The target is crossover junction endodeoxyribonuclease RuvC from Actinomycetes.

Target sequence: MNHEGLRVMGIDPGLTRCGLSVVQAGRGRTVYPVSVGVVRTPPDAELAERLLRLSKAVGEWMDEYTPDVIAIERVFERGNVSTVMNTAHAVGVLILAAAERGLPVHMYTPSEVKKAISGNGRADKKQMTVMITRILGLGEPPKPADAADALSLAVCHCWRAPMLMRAQSQYSEQELEKRRRVQQGKLGKAKSTYNAEQAQSHASDPAKAAHPSQFQRTDTN

Starting minibinder sequence: SRLYRRFKRLMRNYKKFGPRGVRFQYGEMYRVLKRLLRKTKDPKERRVLRKAMREVKRVAKKDPHNKKALERLVKKILRELKKL

Predicted complex (target, then binder):
């Protein structure tokens, strides 16, 4: 059962071609497409220029379509070192753009997306394209493949979010109980000077922002 | 104009979406226009955007599942924004 109204931005990361999608969860398992596209950067441009172009395009989508959450494909060490490094740079930019806007990020492996969309973690691209076209009620199959992959990521999260939100709610309840105990037991007490200094310098709660992938289904990557 | 380019960009995929989501797509068009209105200070541009928003509501009520009506509406709004 979907979280009705949840707006998910799906991103298939890449420096040369980056697939972008936005969808919105409806009632039941219905998912509505909002937008889909591909961001391209010239492969012969300087890395900094390419990353800046990607950052601006992705940020523009986040600002214009106002997603609640970002779903990104979890990148593995596939291909040569330079390709892996370029994809990692792109992912870093995507995560930063989301963080600048206070948007949570969830990461999914290709197998997890395939299982969510088709029921088969080893589904081929043709199967995935057919399924995503049917799920979203598209008039034609999405092209190019990067766009189809981005849509599949977004739909995957729409369907996983109710489970993740239930688990997260239990965690948040435990966290609130911890804070209540600390507040009750500490009423002005001599808490360690170390904790007070850390609280003053920076962290109210760095753990959630530092480890989003540790608490999500995509942590298996 | 800036409004024309932004609306065109935000609605660029409307032709690719099938008839199942037409009612949802009217809602998205309205949301886009509302966000543009919020960021727009010029009185003439604001009047055009508000008129477009009213037209979206009117057409959505009359033709909630008609993809061709949606497509005609998108084109109409693009023409009006292009004049700015």
């Amino acid at each position: 059962m979907n979280h009705e109204g949840l707006r998910v931005m799906g991103i298939d990361p890449g420096l040369t071609r980056c697939g972008l999608s936005v969808v919105q969860a409806g009632r039941g398992r219905t998912v509505y497409p909002v937008s889909v596209g591909v961001v391209r950067t010239p492969p012969d441009a300087e890395l900094a220029e390419r990353l800046l172009r990607l950052s601006k395009a992705v940020g523009e989508w986040m600002d214009e379509y106002t997603p609640d959450v970002i779903a990104i494909e979890r990148v593995f060490e596939r291909g040569n070192v330079s390709t892996v490094m370029n994809t990692a740079h792109a992912v870093g930019v995507l995560i930063l753009a989301a963080a600048e806007r206070g948007l949570p990020v969830h990461m999914y492996t290709p197998s997890e997306v395939k299982k969510a969309i088709s029921g088969n973690g080893r589904a081929d691209k043709k199967q995935m394209t057919v399924m995503i076209t049917r799920i979203l009620g598209l008039g034609e199959p999405p092209k190019p493949a990067d766009a189809a992959d981005a849509l599949s990521l977004a739909v995957c999260h729409c369907w996983r979010a109710p489970m993740l939100m239930r688990a997260q709610s239990q965690y948040s309840e435990q966290e609130l109980e911890k804070r209540r105990r600390v507040q009750q037991g500490k009423l002005g007490k001599a808490k360690s000077t170390y904790n007070a200094e850390q609280a003053q310098s920076h962290a109210s709660d760095p753990a959630k922002a530092a480890h989003p992938s540790q608490f999500q289904r995509t942590d298996t990557n | 104009s800036r409004l024309y380019r932004r609306f065109k960009r935000l609605m660029r995929n409307y032709k690719k979406f099938g008839p199942r989501g037409v009612r949802f797509q009217y809602g998205e068009m309205y949301r886009v226009l509302k966000r543009l209105l919020r960021k727009t200070k010029d009185p003439k541009e604001r009047r055009v955007l508000r008129k477009a928003m009213r037209e979206v509501k009117r057409v959505a009520k009359k033709d909630p599942h008609n993809k061709k009506a949606l497509e005609r509406l998108v084109k109409k709004i693009l023409r009006e924004l292009k004049k700015l």

All structures and binding outcomes here are computer predictions, not laboratory measurements.

## Candidate 1: Leu10

What does p.Leu10Lys do in the binder's first helix? It comes out far behind the starting design in the prediction. Leucine rests against the target's Glu64 and Tyr65, while lysine keeps only Glu64. The binder shifts, losing salt bridges from its Arg6 and Arg9 and a hydrogen bond from its Arg35, though its Arg31 gains one. A hydrophobic side chain probably suits the tyrosine ring better than a charged one.

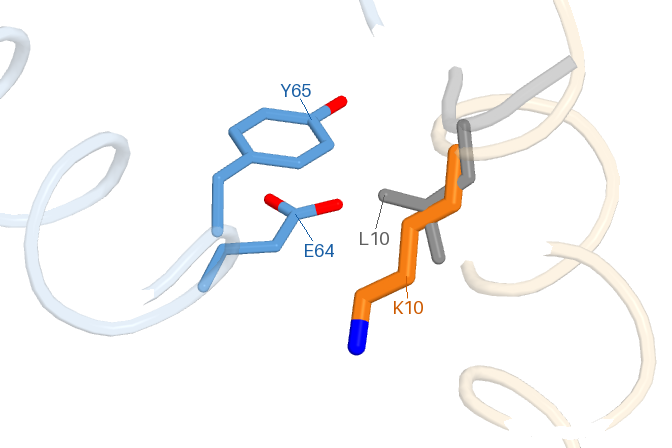
The mutation p.Leu10Lys beside the target's Glu64 and Tyr65, with the old side chain gray, the new one orange and target residues blue. Only one of the repeated predictions is pictured each time, with dashes for its possible hydrogen bonds; the text follows the consensus of the predictions, so the two can differ.

## Candidate 2: Phe17

How does p.Phe17Ser fare in the loop after that helix? Predicted affinity is much lower. Phenylalanine lies against a hydrophobic patch formed by the target's Pro33, Val34 and Leu138. Serine only grazes the target's Pro33, Gly137 and Gly139, and the binder moves. It is probably too small and polar to cover the patch, so the starting design stays.

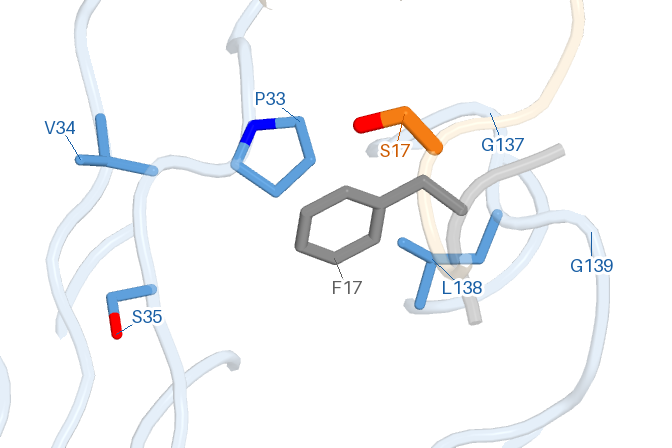
The mutation p.Phe17Ser with the target's Pro33, Val34, Ser35 and Gly137 to Gly139.

## Candidate 3: Lys16

What follows from p.Lys16Met at the end of the first helix? This candidate comes out ahead in the prediction and becomes the best design so far. Lysine contributes only a backbone hydrogen bond with the target's Gly139. Methionine keeps it and also nestles against the target's Val36, Leu138 and Pro142. That added nonpolar contact seems to outweigh a hydrogen bond lost from the binder's Arg35 as the pose changes.

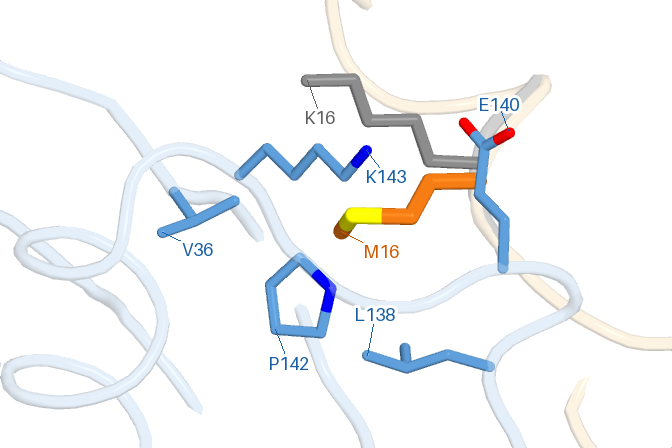
The mutation p.Lys16Met among the target's Val36, Leu138, Glu140, Pro142 and Lys143.

## Candidate 4: Glu28

With Met16 in place, what is the effect of p.Glu28Lys in the binder's second helix? It is inferior by the score and is dropped. Glutamate forms a salt bridge with the target's Arg7 and touches its Val34, whereas lysine merely brushes its Tyr65. The binder settles differently, gaining contacts through its Phe17 and Arg20 but losing others along its first helix. Replacing attraction to Arg7 with a like charge is the likely cost.

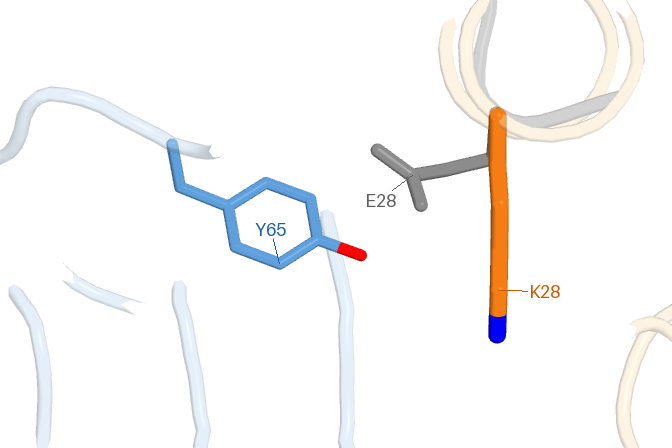
The mutation p.Glu28Lys near the target's Tyr65, with the old binder laid onto the new pose.

## Candidate 5: Arg6

How does p.Arg6Gln, early in the first helix, compare? Predicted affinity is about the same, so the best design so far is retained. Arginine pairs with the target's Glu64, while neutral glutamine finds no lasting partner. This salt bridge apparently adds little, as is common for charge pairs exposed to water.

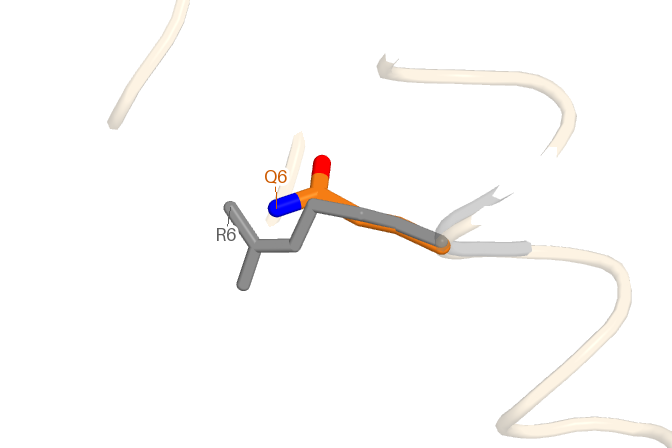
The mutation p.Arg6Gln, with the old binder laid onto the new pose and no target residue near enough to draw.

## Candidate 6: Arg12

What happens with p.Arg12Lys, further along the same helix? The candidate falls behind in the prediction. In the best design so far, the binder's Arg12 hydrogen bonds to the target's Ser35 and Tyr65 and leans on its Trp61. Lysine trades these for a hydrogen bond to the backbone of the target's Val36, and the binder shifts, restoring its Arg35 hydrogen bond. The charge is unchanged, which suggests that arginine's broad, flat tip and multiple donors are what count.

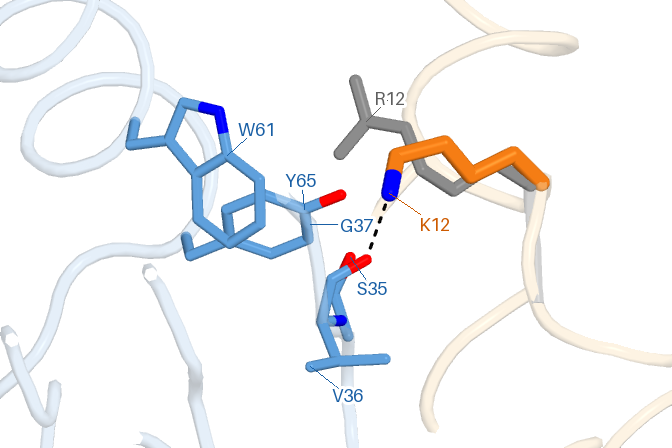
The mutation p.Arg12Lys with the target's Ser35, Val36, Gly37, Trp61 and Tyr65.

## Candidate 7: Arg12

And p.Arg12Leu at the same position? Predicted affinity is lower, and arginine stays. Leucine makes no persistent contact with the target. Elsewhere, the binder's Phe17 gains contact with the target's Val34, while its Met16 leaves the target's Leu138. Leucine has neither the reach nor the hydrogen bond donors of arginine, which may explain the loss.

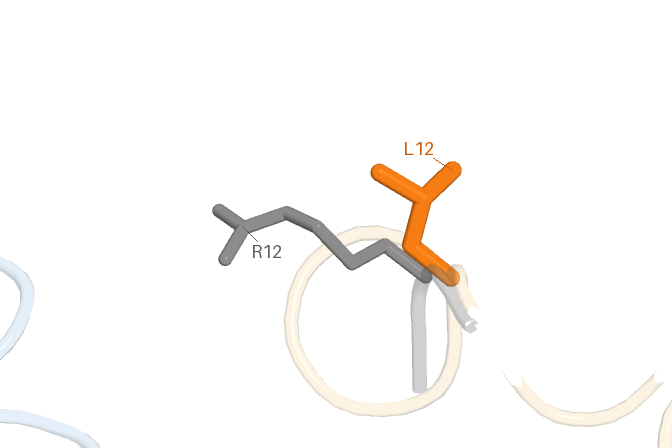
The mutation p.Arg12Leu, with the old binder laid onto the new pose and no target residue within drawing range.

## Candidate 8: Asn13

Where does p.Asn13Gln, also in the first helix, leave the design? It ends up far behind in the prediction and is set aside. Both amides sit against the target's Ser35 and Val36 and hydrogen bond to the Val36 backbone, but only asparagine also bonds to Ser35. Glutamine is one carbon longer, so this site probably requires the amide at a precise distance from the helix.

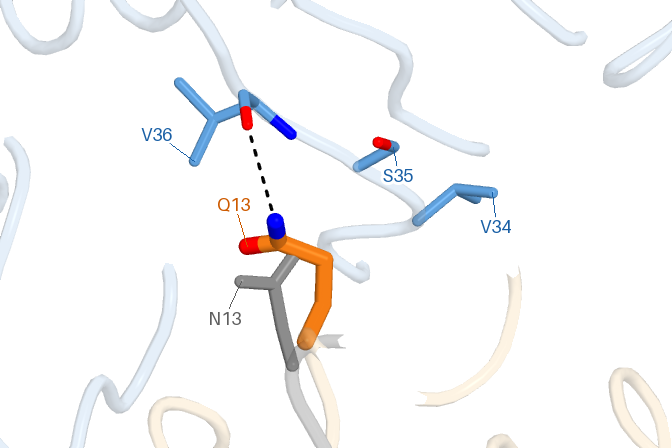
The mutation p.Asn13Gln beside the target's Val34, Ser35 and Val36, with the old binder laid onto the new pose.

## Candidate 9: Phe24

What does p.Phe24Met bring to the second helix? By the score it is greatly inferior, so phenylalanine remains. Both side chains touch the target's Gln24, Tyr32 and Val34, so the contacts alone do not explain the drop. One possibility is that a rigid, flat ring fits this surface in a way a flexible chain cannot.

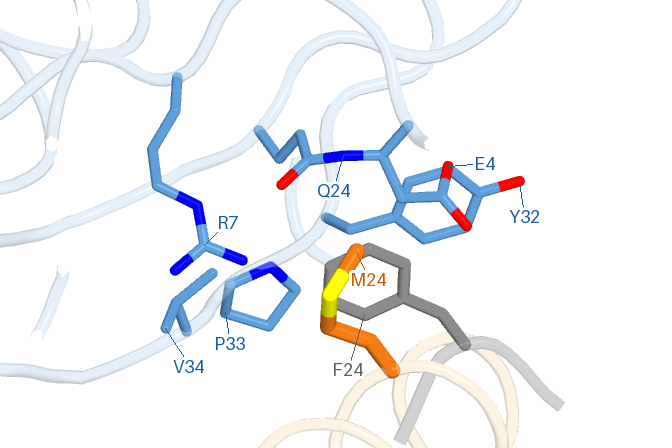
The mutation p.Phe24Met with the target's Arg7, Gln24, Tyr32, Pro33 and Val34.

## Candidate 10: Gly21

How does p.Gly21Asn perform near the start of the second helix? Predicted affinity is higher, and this becomes the best design so far, carrying both Met16 and Asn21. Glycine has no side chain and only skims the target's Tyr32. Asparagine lies against the target's Pro33 and hydrogen bonds to the backbone of its Leu136 and Gly137, plausibly anchoring the helix there.

The pose adjusts too. The binder's Arg9 and Leu10 gain backbone hydrogen bonds to the target's Tyr65, and its Phe17 gains contact with the target's Val34, although its Met16 parts from the target's Leu138.

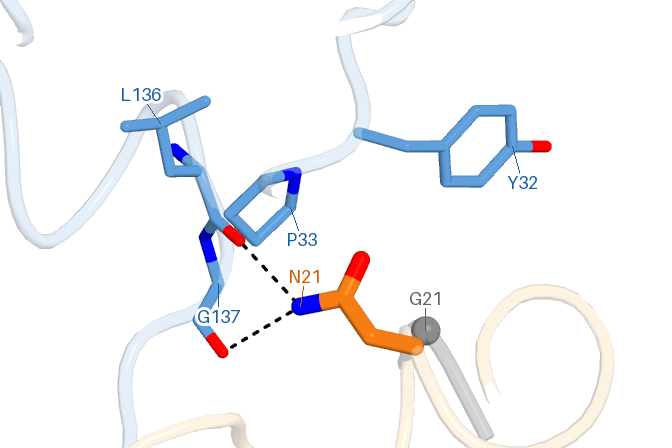
The mutation p.Gly21Asn with the target's Tyr32, Pro33, Leu136 and Gly137.

## Candidate 11: Arg6

What does p.Arg6Gln do now that Asn21 is present? The prediction is essentially level, and the mutation is not kept. The binder moves, and glutamine again gives up the salt bridge to the target's Glu64 without a steady replacement. Seeing this in two backgrounds strengthens the inference that the bridge is dispensable.

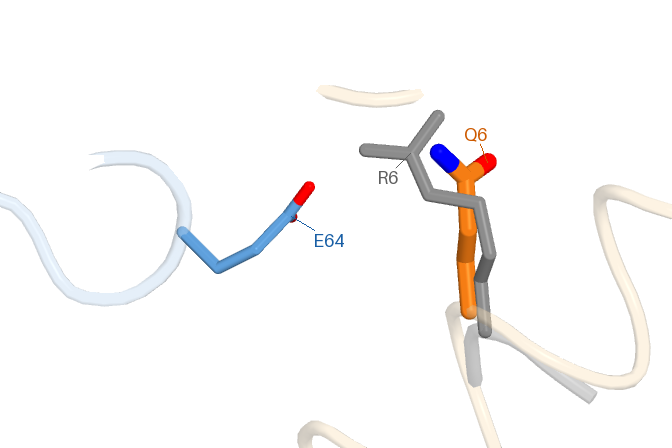
The mutation p.Arg6Gln beside the target's Glu64.

## Candidate 12: Phe24

How does the design respond to p.Phe24His? It is comparable by the score, so the best design so far stands. Histidine keeps phenylalanine's contact with the target's Tyr32 but not those with its Gln24 and Val34. Since methionine kept all of them and still fell far behind in the earlier background, an aromatic ring beside Tyr32 may matter more than the breadth of contact.

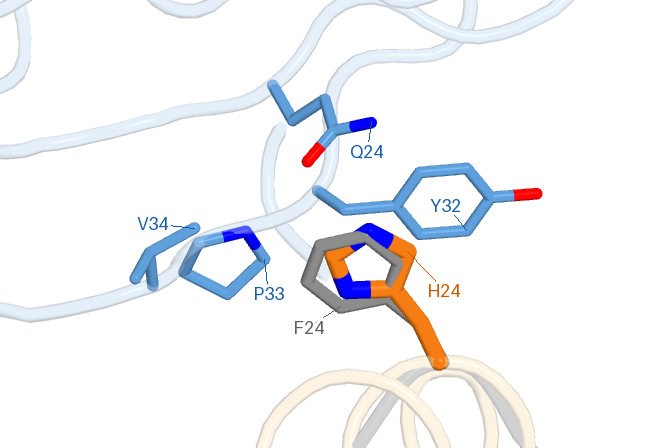
The mutation p.Phe24His with the target's Gln24, Tyr32, Pro33 and Val34.

## Candidate 13: Phe24

What about p.Phe24Leu? Predicted affinity is far lower, and the mutation is discarded. Like histidine, leucine touches only the target's Tyr32, but here the binder shifts. Its Arg9 loses the target's Glu64 and Tyr65, and its Arg12 loses the target's Trp61, despite new contacts from its Met16 and Arg35. Taken together, the variants at position 24 point to ring shape rather than hydrophobicity alone.

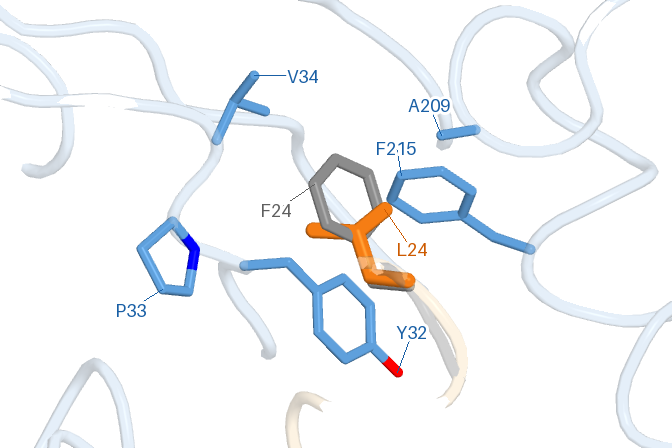
The mutation p.Phe24Leu near the target's Tyr32, Pro33 and Val34, with the old binder laid onto the new pose.

## Candidate 14: Met16

How does p.Met16Leu compare at the end of the first helix? The two designs come out about even in the prediction, and methionine stays. With a shift in pose, leucine exchanges methionine's contact with the target's Val36 for its Leu138 and Glu140, while the backbone bond with its Gly139 persists. This site seems to welcome a nonpolar side chain without demanding one shape.

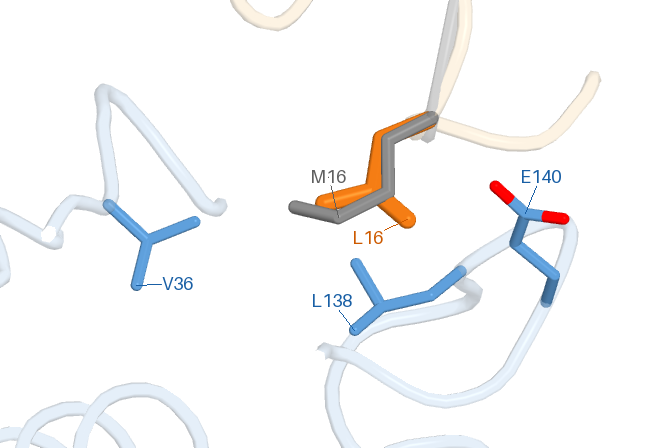
The mutation p.Met16Leu with the target's Val36, Leu138 and Glu140.

## Candidate 15: Arg12

What is the result of p.Arg12Phe? It is inferior to the best design so far by the score. Phenylalanine holds none of arginine's contacts with the target's Ser35, Trp61 and Tyr65. As the binder moves, its Arg9 and Leu10 lose their bonds to the target's Tyr65, and Arg9 its salt bridge. Even beside aromatic target residues, a ring appears to be no substitute for arginine's hydrogen bonding tip.

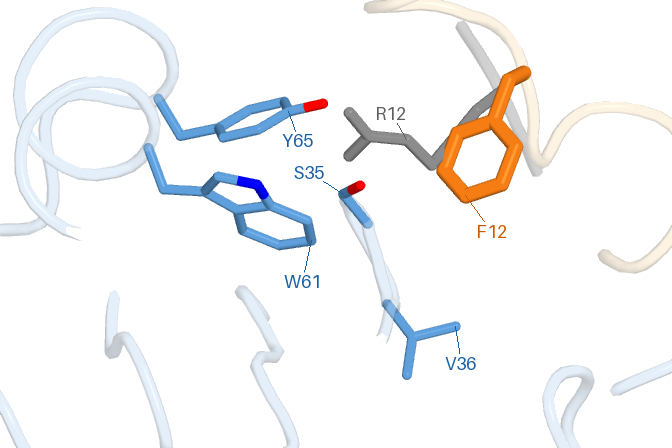
The mutation p.Arg12Phe with the target's Ser35, Val36, Trp61 and Tyr65.

## Candidate 16: Glu28

What comes of p.Glu28Asp in the second helix? Predicted affinity hardly changes, and glutamate is retained. The shorter aspartate preserves the salt bridge with the target's Arg7 but no longer touches its Val34. The pose shifts, costing the binder's Leu10 and Arg12 a hydrogen bond each. Set beside the lysine result, this suggests that negative charge matters more here than length.

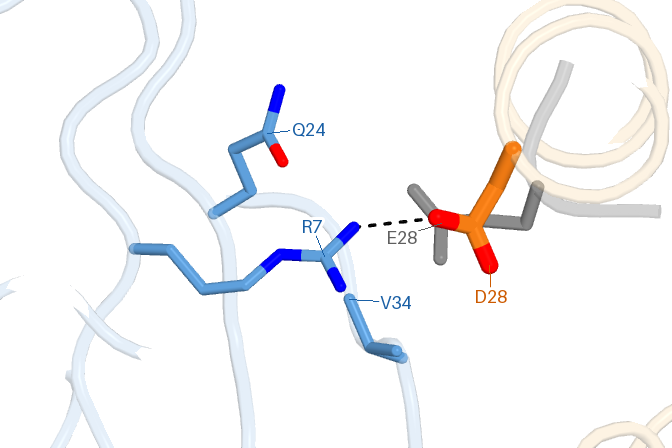
The mutation p.Glu28Asp with the target's Arg7, Gln24 and Val34.

## Candidate 17: Arg20

How does p.Arg20Lys fare at the start of the second helix? It is neither superior nor inferior by the score, and is not adopted. Arginine hydrogen bonds to the backbone of the target's Arg134 and Ile135, whereas lysine only just reaches Arg134. The binder moves and its Leu10 loses the bond to the target's Tyr65. Arg20's hydrogen bonds therefore seem to contribute little.

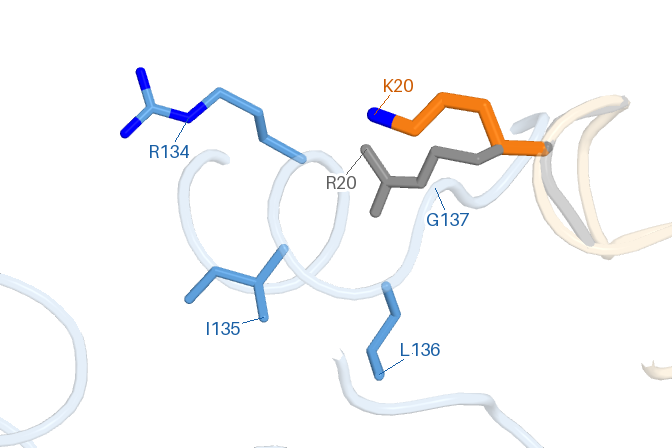
The mutation p.Arg20Lys alongside the target's Arg134, Ile135, Leu136 and Gly137.

## Candidate 18: Arg9

What does p.Arg9Lys do in the first helix? It draws level in the prediction, leaving the best design so far unchanged. Arginine has a salt bridge with the target's Glu64 and a backbone hydrogen bond to its Tyr65. Lysine pairs with the target's Glu60 instead, and in the shifted pose the binder's Asn13 no longer rests on the target's Ser35. Either positive side chain can apparently find a partner on this acidic stretch.

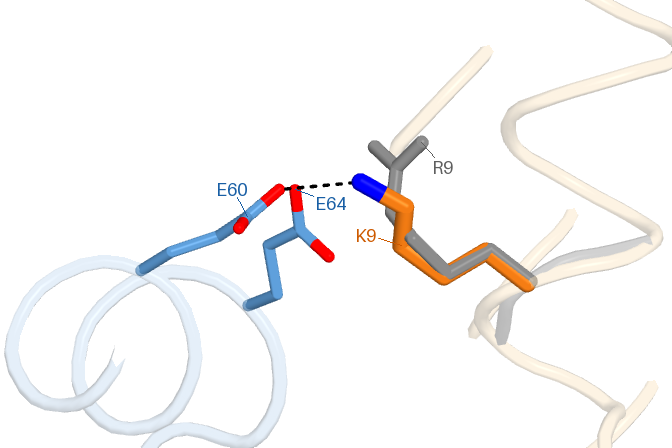
The mutation p.Arg9Lys with the target's Glu60 and Glu64, with the old binder laid onto the new pose.

## What this target favors

The best design overall is candidate 10, which carries p.Lys16Met and p.Gly21Asn. It comes out far ahead of the starting design in the prediction, and its interface is modelled with confidence.

Final sequence: SRLYRRFKRLMRNYKMFGPRNVRFQYGEMYRVLKRLLRKTKDPKERRVLRKAMREVKRVAKKDPHNKKALERLVKKILRELKKL

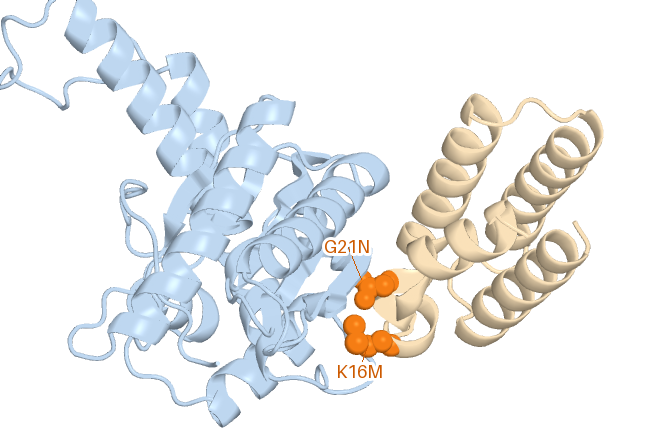
The whole final complex, with the target pale blue, the binder pale orange and the side chains that differ from the start as orange spheres.

The predictions favor nonpolar side chains at three binder positions: leucine at 10 against the target's Tyr65, methionine or leucine at 16 near its Val36 and Leu138, and phenylalanine at 17 over its Pro33, Val34 and Leu138. Binder position 24 appears to need an aromatic ring, phenylalanine or histidine, beside the target's Tyr32.

They also favor well-matched polar groups. The binder's Arg12 reaches the target's Ser35, Trp61 and Tyr65, its Asn13 bonds to the target's Ser35 and Val36, and its Asn21 bonds to the backbone of the target's Leu136 and Gly137. Either acidic residue serves at binder position 28, facing the target's Arg7. Binder positions 6, 9 and 20 tolerate the mutations tried.

On these predictions, a binder should avoid lysine at 10, 16 or 28, serine at 17, glycine at 21, and methionine or leucine at 24. It should also keep Arg12 and Asn13, where even the closely related lysine and glutamine lower predicted affinity.